Interviewer: The target is a DUF6510 family protein from Microbacteriaceae, possibly just one domain of it. Its sequence is: MSTRLDGNALAGPMSEIFGRDMTAVIGRCRNCGDASELARTMVYPDAPGIVVRCPGCREVLFTLVHARGRTLIGFGTIAGLQG

Our starting design is an 80-residue minibinder: GFHMEIENKKDYLILRLEMDGKKMVLIFKKIKNGFLPVKLILEKKYRKKYSKIIQIILSIAFSFSEEELKELVDEIKKLQ

A model of the two together, with the target as the first chain:
């Protein structure tokens, strides 16, 4: 059963990457032009990681997988972080 | 140390970095008007140096031109 979380679920994973809370940072979507705080994104746990989707168009903004001591970021429609 | 290799494949450009004993791989897909970032692989848990590189990648709204890719490489070299 797939469970949707809001972008506050990104606080831990993104702070590990960026060294600070990223949930108030604006993420831009190149597919629909949405510019919203990461806290407002739709976050889906999807083994082997998470899928983060645009709140405006539901396209994948990016994916994040942590496995075997590595962090893998897959870029979808994410086109900027501002803040 | 710092070490960087650029691997130019038919459909992909692969940037391989090693900084302070940590490895990073950045993969671009070649497209008509430049280089589209598609994957970033970070060895082990994050270090703050990598966050600047990720922010630079994401500051580009679309694909990277050759000139923008050169600028990214120059910014990476400054993180030593």

What is the site like?

Designer: It is an exposed strand edge beside a hydrophobic patch. The binder's fourth strand pairs with the target backbone at T71, I73 and F75, while its first helix lies against target F18, F75, I78 and L81. All structures and outcomes here come from prediction, and none from measurement.

Interviewer: Each mutant is compared with the template, the best design so far. What does A61E, in a binder loop, do?

Designer: Predicted affinity stays about level, so the template stands. Alanine only grazes target R30 and A79. The binder docks differently with glutamate, which is just as marginal, now near target I73, G74 and F75.

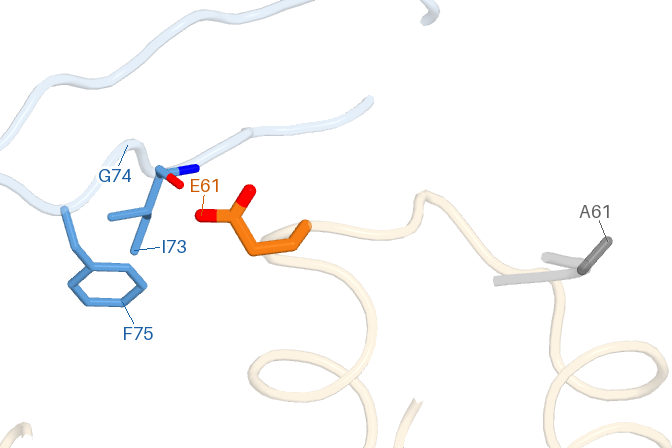
A61E near target I73, G74 and F75, with the old binder laid onto the new pose; old side chains are gray, new ones orange and target residues blue. Each close-up shows one of several predicted models, with close polar atoms joined by dashes; the text counts only contacts that most of the models share.

Interviewer: And L42F, on the pairing strand?

Designer: It comes out far ahead in the prediction and becomes the template. Leucine offers only a backbone hydrogen bond to target T71. Phenylalanine keeps that and rests against target T71 and I73, and binder I54 now reaches I73 too. The larger ring probably covers surface that leucine leaves open.

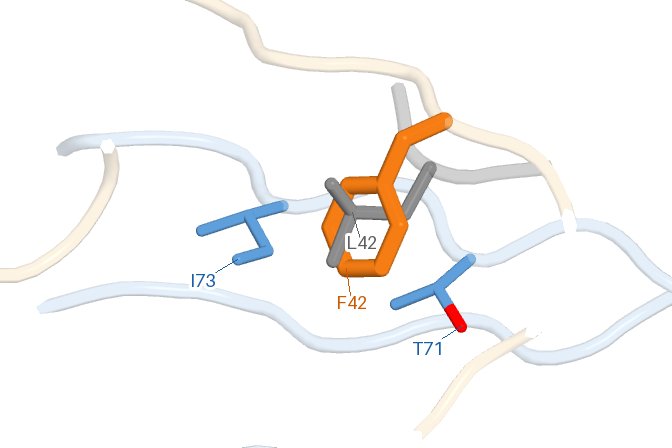
L42F with target T71 and I73.

Interviewer: What about L36Y on that strand, with Y46W in the loop after it?

Designer: The pair underperforms in silico and is dropped. Where leucine hardly reaches target R30, tyrosine leans on it and hydrogen-bonds to both it and the G76 backbone. But tryptophan gives up Y46's contacts with target E16, I17 and G19, and binder I54 trades target I73 for I17. The losses may outweigh the gains, though neither swap is tested alone.

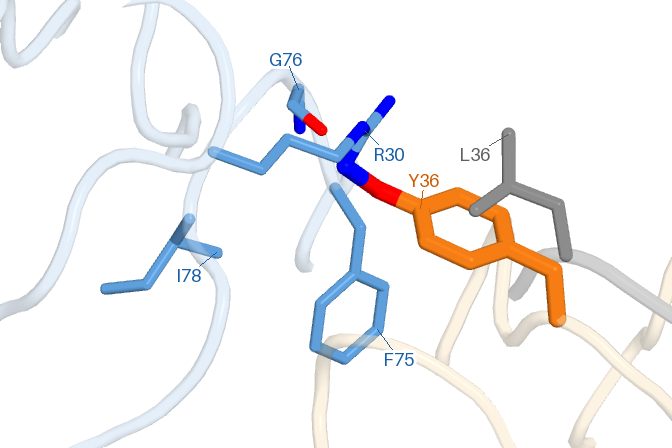
L36Y with target R30, F75, G76 and I78.

Interviewer: How does the strand swap E43R fare?

Designer: By the model, it is far less likely to bind. Glutamate sits at the fringe of target G69 and R70, and with arginine no reliable docking emerges. Repulsion from R70 is plausible, but the contacts can't establish it.

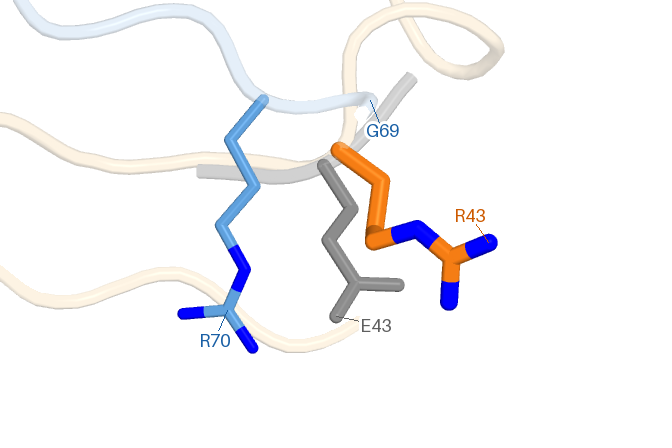
E43R with target G69 and R70.

Interviewer: What happens with L58F, in the helix?

Designer: Predicted affinity rises, and this is the new template. Leucine already meets target F75, I78 and L81, with a backbone hydrogen bond to G80. Phenylalanine keeps those and adds target F18, F62 and I73, suggesting a hydrophobic pocket with room for a ring.

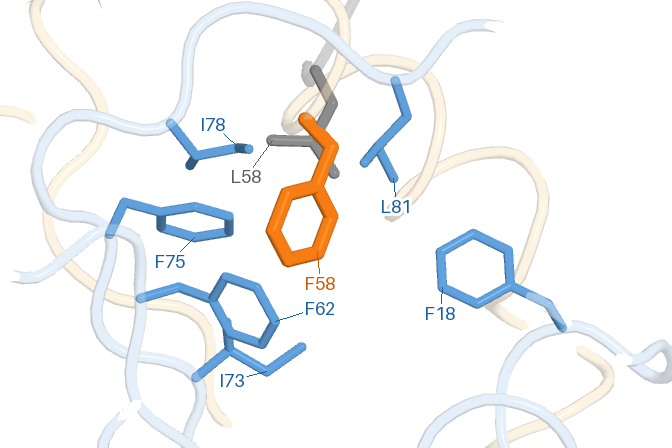
L58F with target F18, F62, I73, F75, I78 and L81.

Interviewer: And Q55W, a turn earlier?

Designer: That mutant falls far behind in the prediction. Glutamine lies against target F18, whereas tryptophan finds no lasting contact and the binder shifts to another pose. In this sequence the bulky ring seems not to be accommodated, though the contacts don't say why.

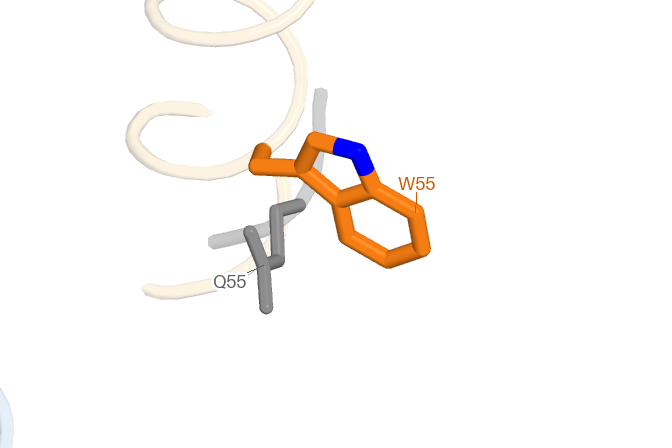
Q55W, with the old binder laid onto the new pose and no target residue close enough to draw.

Interviewer: What does I54E do to the helix?

Designer: It underperforms in silico, so isoleucine stays. That side chain nestles among target I17, F18 and I73. Glutamate holds none of them, and the pose changes. Burying a charge among hydrophobic groups is costly, which probably contributes.

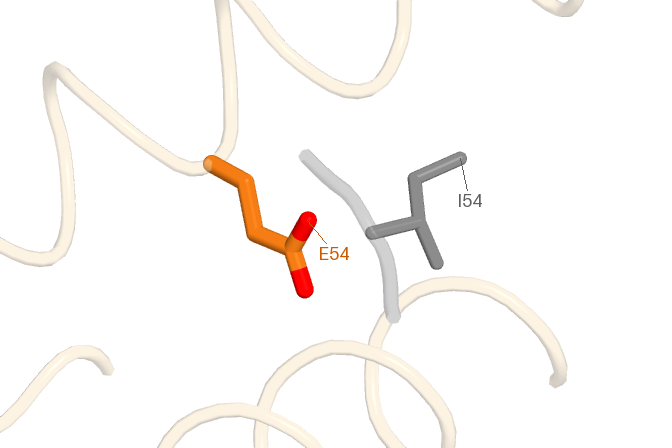
I54E, with the old binder laid onto the new pose and no target residue within drawing range.

Interviewer: Suppose K39Q and L40I on the strand are combined with Q55W.

Designer: That mutant is more likely to bind, by the model, and all three swaps carry forward. Lysine only skims target I73 and F75, while glutamine settles against L72. Isoleucine preserves leucine's backbone bond to target I73 and its contacts with I73 and F75. W55 retains target F18 and extends to M22, V25, L81 and Q82, and binder Y46 picks up target I17, F18 and G19. Since Q55W alone does badly, the strand swaps may let the ring settle, but their roles can't be separated.

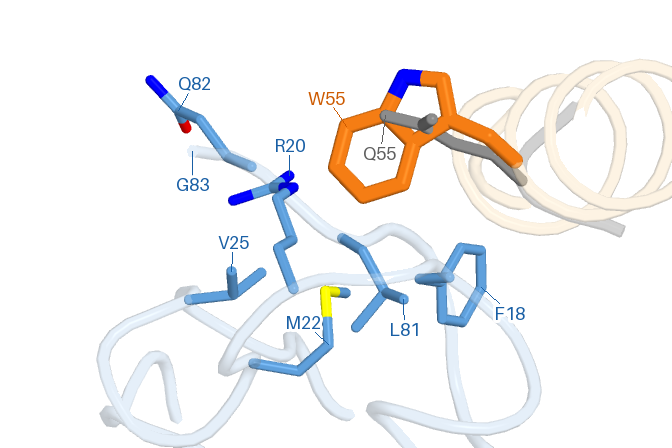
Q55W with target F18, R20, M22, V25, L81, Q82 and G83.

Interviewer: How about P37A on the strand, with I57V and F58Y in the helix?

Designer: Predicted affinity falls sharply, and the template is unchanged. P37 and I57 both touch target F75, and their smaller replacements lose hold. F58 fills the hydrophobic pocket, whereas tyrosine ends up against target R70 in a different pose. Its hydroxyl may suit the pocket poorly, but the trimming around F75 could matter as much.

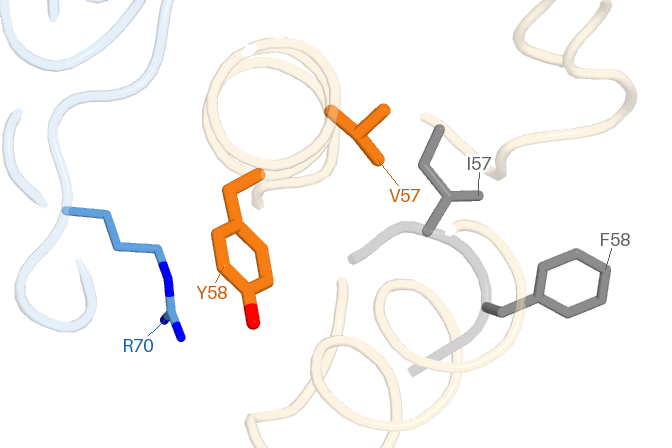
F58Y and I57V with target R70, the old binder laid onto the new pose.

Interviewer: And I40F with the helix swap R47E?

Designer: Together they outperform the template in silico and replace it. F40 keeps the backbone bond to target I73 and the contact with F75, but no longer nestles against I73. R47 makes no lasting contact, while glutamate touches target I17 and hydrogen-bonds to T71, despite the like charge of E16 nearby. Binder K44 gains a salt bridge to that E16, and S51 reaches target I17. Binder Q39 loses target L72, and Y46 loses I17 and F18. The new polar links may help, though neither swap is isolated.

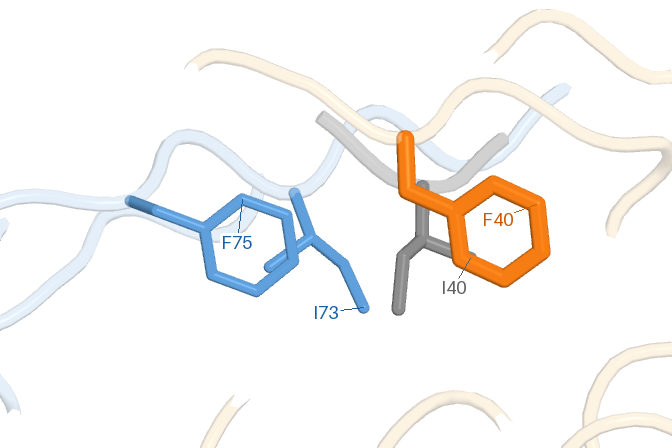
I40F with target I73 and F75.

Interviewer: What comes of V38R, on the strand?

Designer: The model makes it much less likely to bind. Arginine keeps valine's backbone bond to target F75, and binder E47 loses its hydrogen bond to target T71. That hardly explains so large a drop. Valine's preference for strands may count.

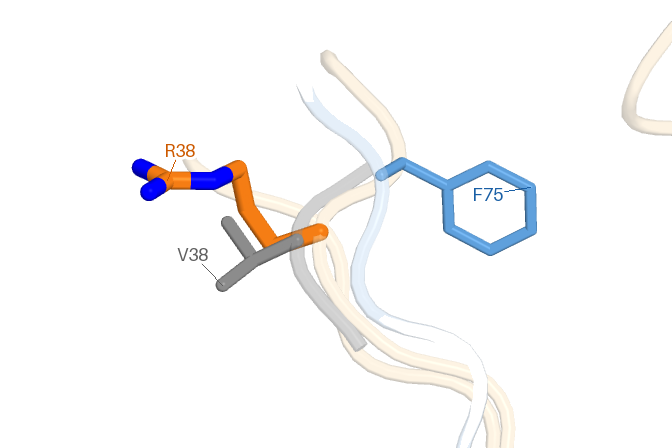
V38R with target F75.

Interviewer: Does F42Y change anything?

Designer: It comes out about even in the prediction, so phenylalanine stays. Tyrosine makes the same backbone bond to target T71 and the same contacts with T71 and I73. Binder S51 exchanges its packing with target I17 for a hydrogen bond to that residue's backbone, and I54 gains I17. The ring seems to be what matters.

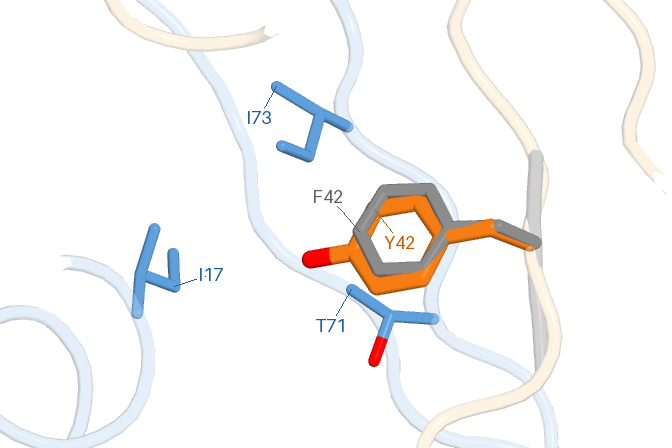
F42Y with target I17, T71 and I73.

Interviewer: What about E47M?

Designer: It underperforms badly in silico. Methionine removes the like charge near target E16, but also the I17 contact and the hydrogen bond to T71. Binder F42, S51 and I54 lose packing too, despite gains at K44 and the binder's own F62. Since neither arginine nor methionine engages here, glutamate's hydrogen bond may help seat the helix.

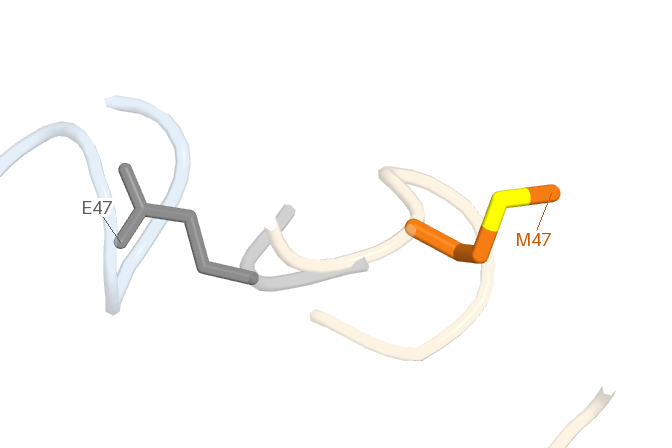
E47M, with the old binder laid onto the new pose and no target residue near enough to show.

Interviewer: And A61W, back in the loop?

Designer: Predicted affinity drops steeply. Tryptophan reaches target F75, which alanine does not, and binder F42 gains target I17. But K44 loses its salt bridge to target E16, and E47 leaves I17. The added bulk may disturb the far end of the interface.

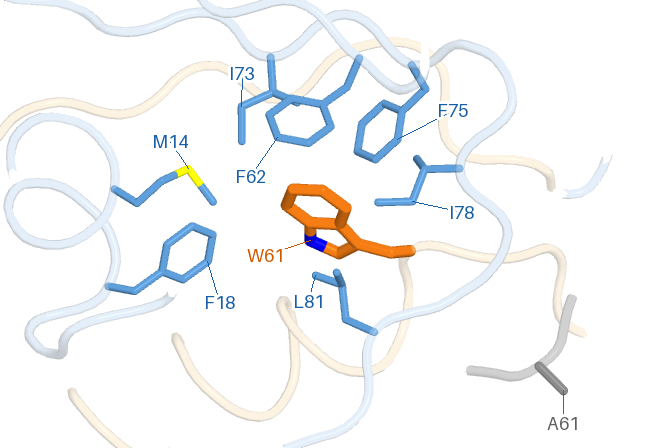
A61W with target M14, F18, F62, I73, F75, I78 and L81.

Interviewer: How does I54M do?

Designer: It lands far behind in the prediction. Isoleucine spans target F18 and I73, while methionine touches only I17, which binder S51 loses. Methionine is hydrophobic too, so isoleucine's branched shape probably matters as well.

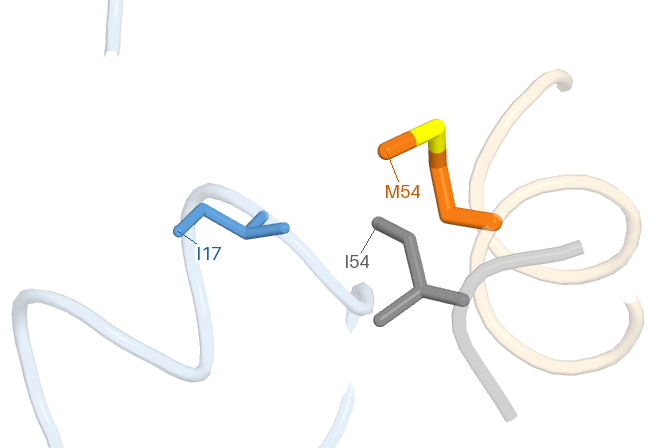
I54M with target I17.

Interviewer: And I54T together with A61I?

Designer: By the model, this mutant is far less likely to bind. Threonine keeps target F18 but loses I73, and I61 reaches F75, unlike alanine. Binder F40, F42 and K44 gain some packing, yet the K44 salt bridge, the E47 hydrogen bond and S51's contact with target I17 disappear. Either swap could be responsible, since other changes at each position also do poorly.

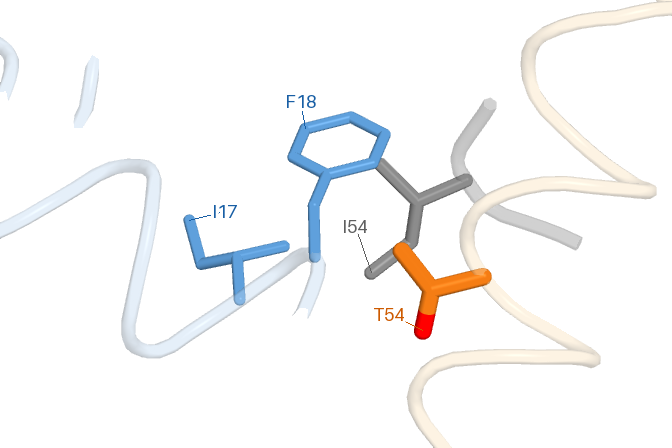
I54T with target I17 and F18.

Interviewer: Which design is best overall?

Designer: The template carrying K39Q, L40F, L42F, R47E, Q55W and L58F. It far outperforms the start in silico, with a confidently predicted interface. Its sequence is: GFHMEIENKKDYLILRLEMDGKKMVLIFKKIKNGFLPVQFIFEKKYEKKYSKIIWIIFSIAFSFSEEELKELVDEIKKLQ

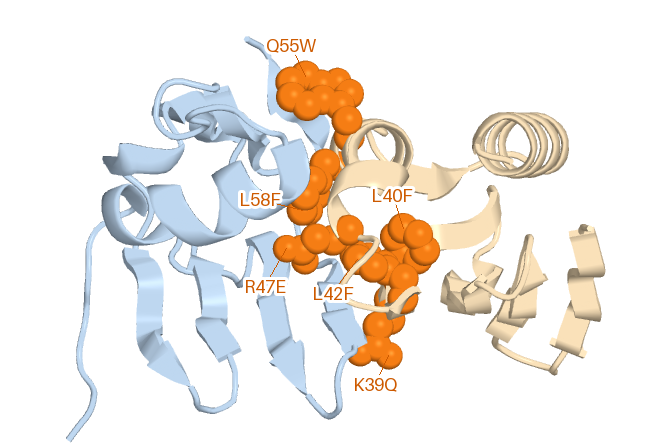
The final complex, with the target pale blue, the binder pale orange and side chains that differ from the start as orange spheres.

Interviewer: So what does this target want from a binder?

Designer: The predictions favor a strand whose backbone at 38, 40 and 42 pairs with target F75, I73 and T71, with phenylalanine or tyrosine at 42. P37, F40 and I57 cover target F75. On the helix, they favor phenylalanine at 58 for the hydrophobic pocket and isoleucine at 54 between target F18 and I73. Tryptophan at 55 reaches target M22 and V25, but succeeds only alongside the swaps at 39 and 40. At the polar end, K44 pairs with target E16 and E47 hydrogen-bonds to T71.

They disfavor arginine at 38 or 43, methionine at 47, any tested replacement of I54, tryptophan at 61, and shrinking 37 and 57 while adding a hydroxyl at 58. Larger side chains seem to pay when they fill open surface and leave the rest of the interface seated.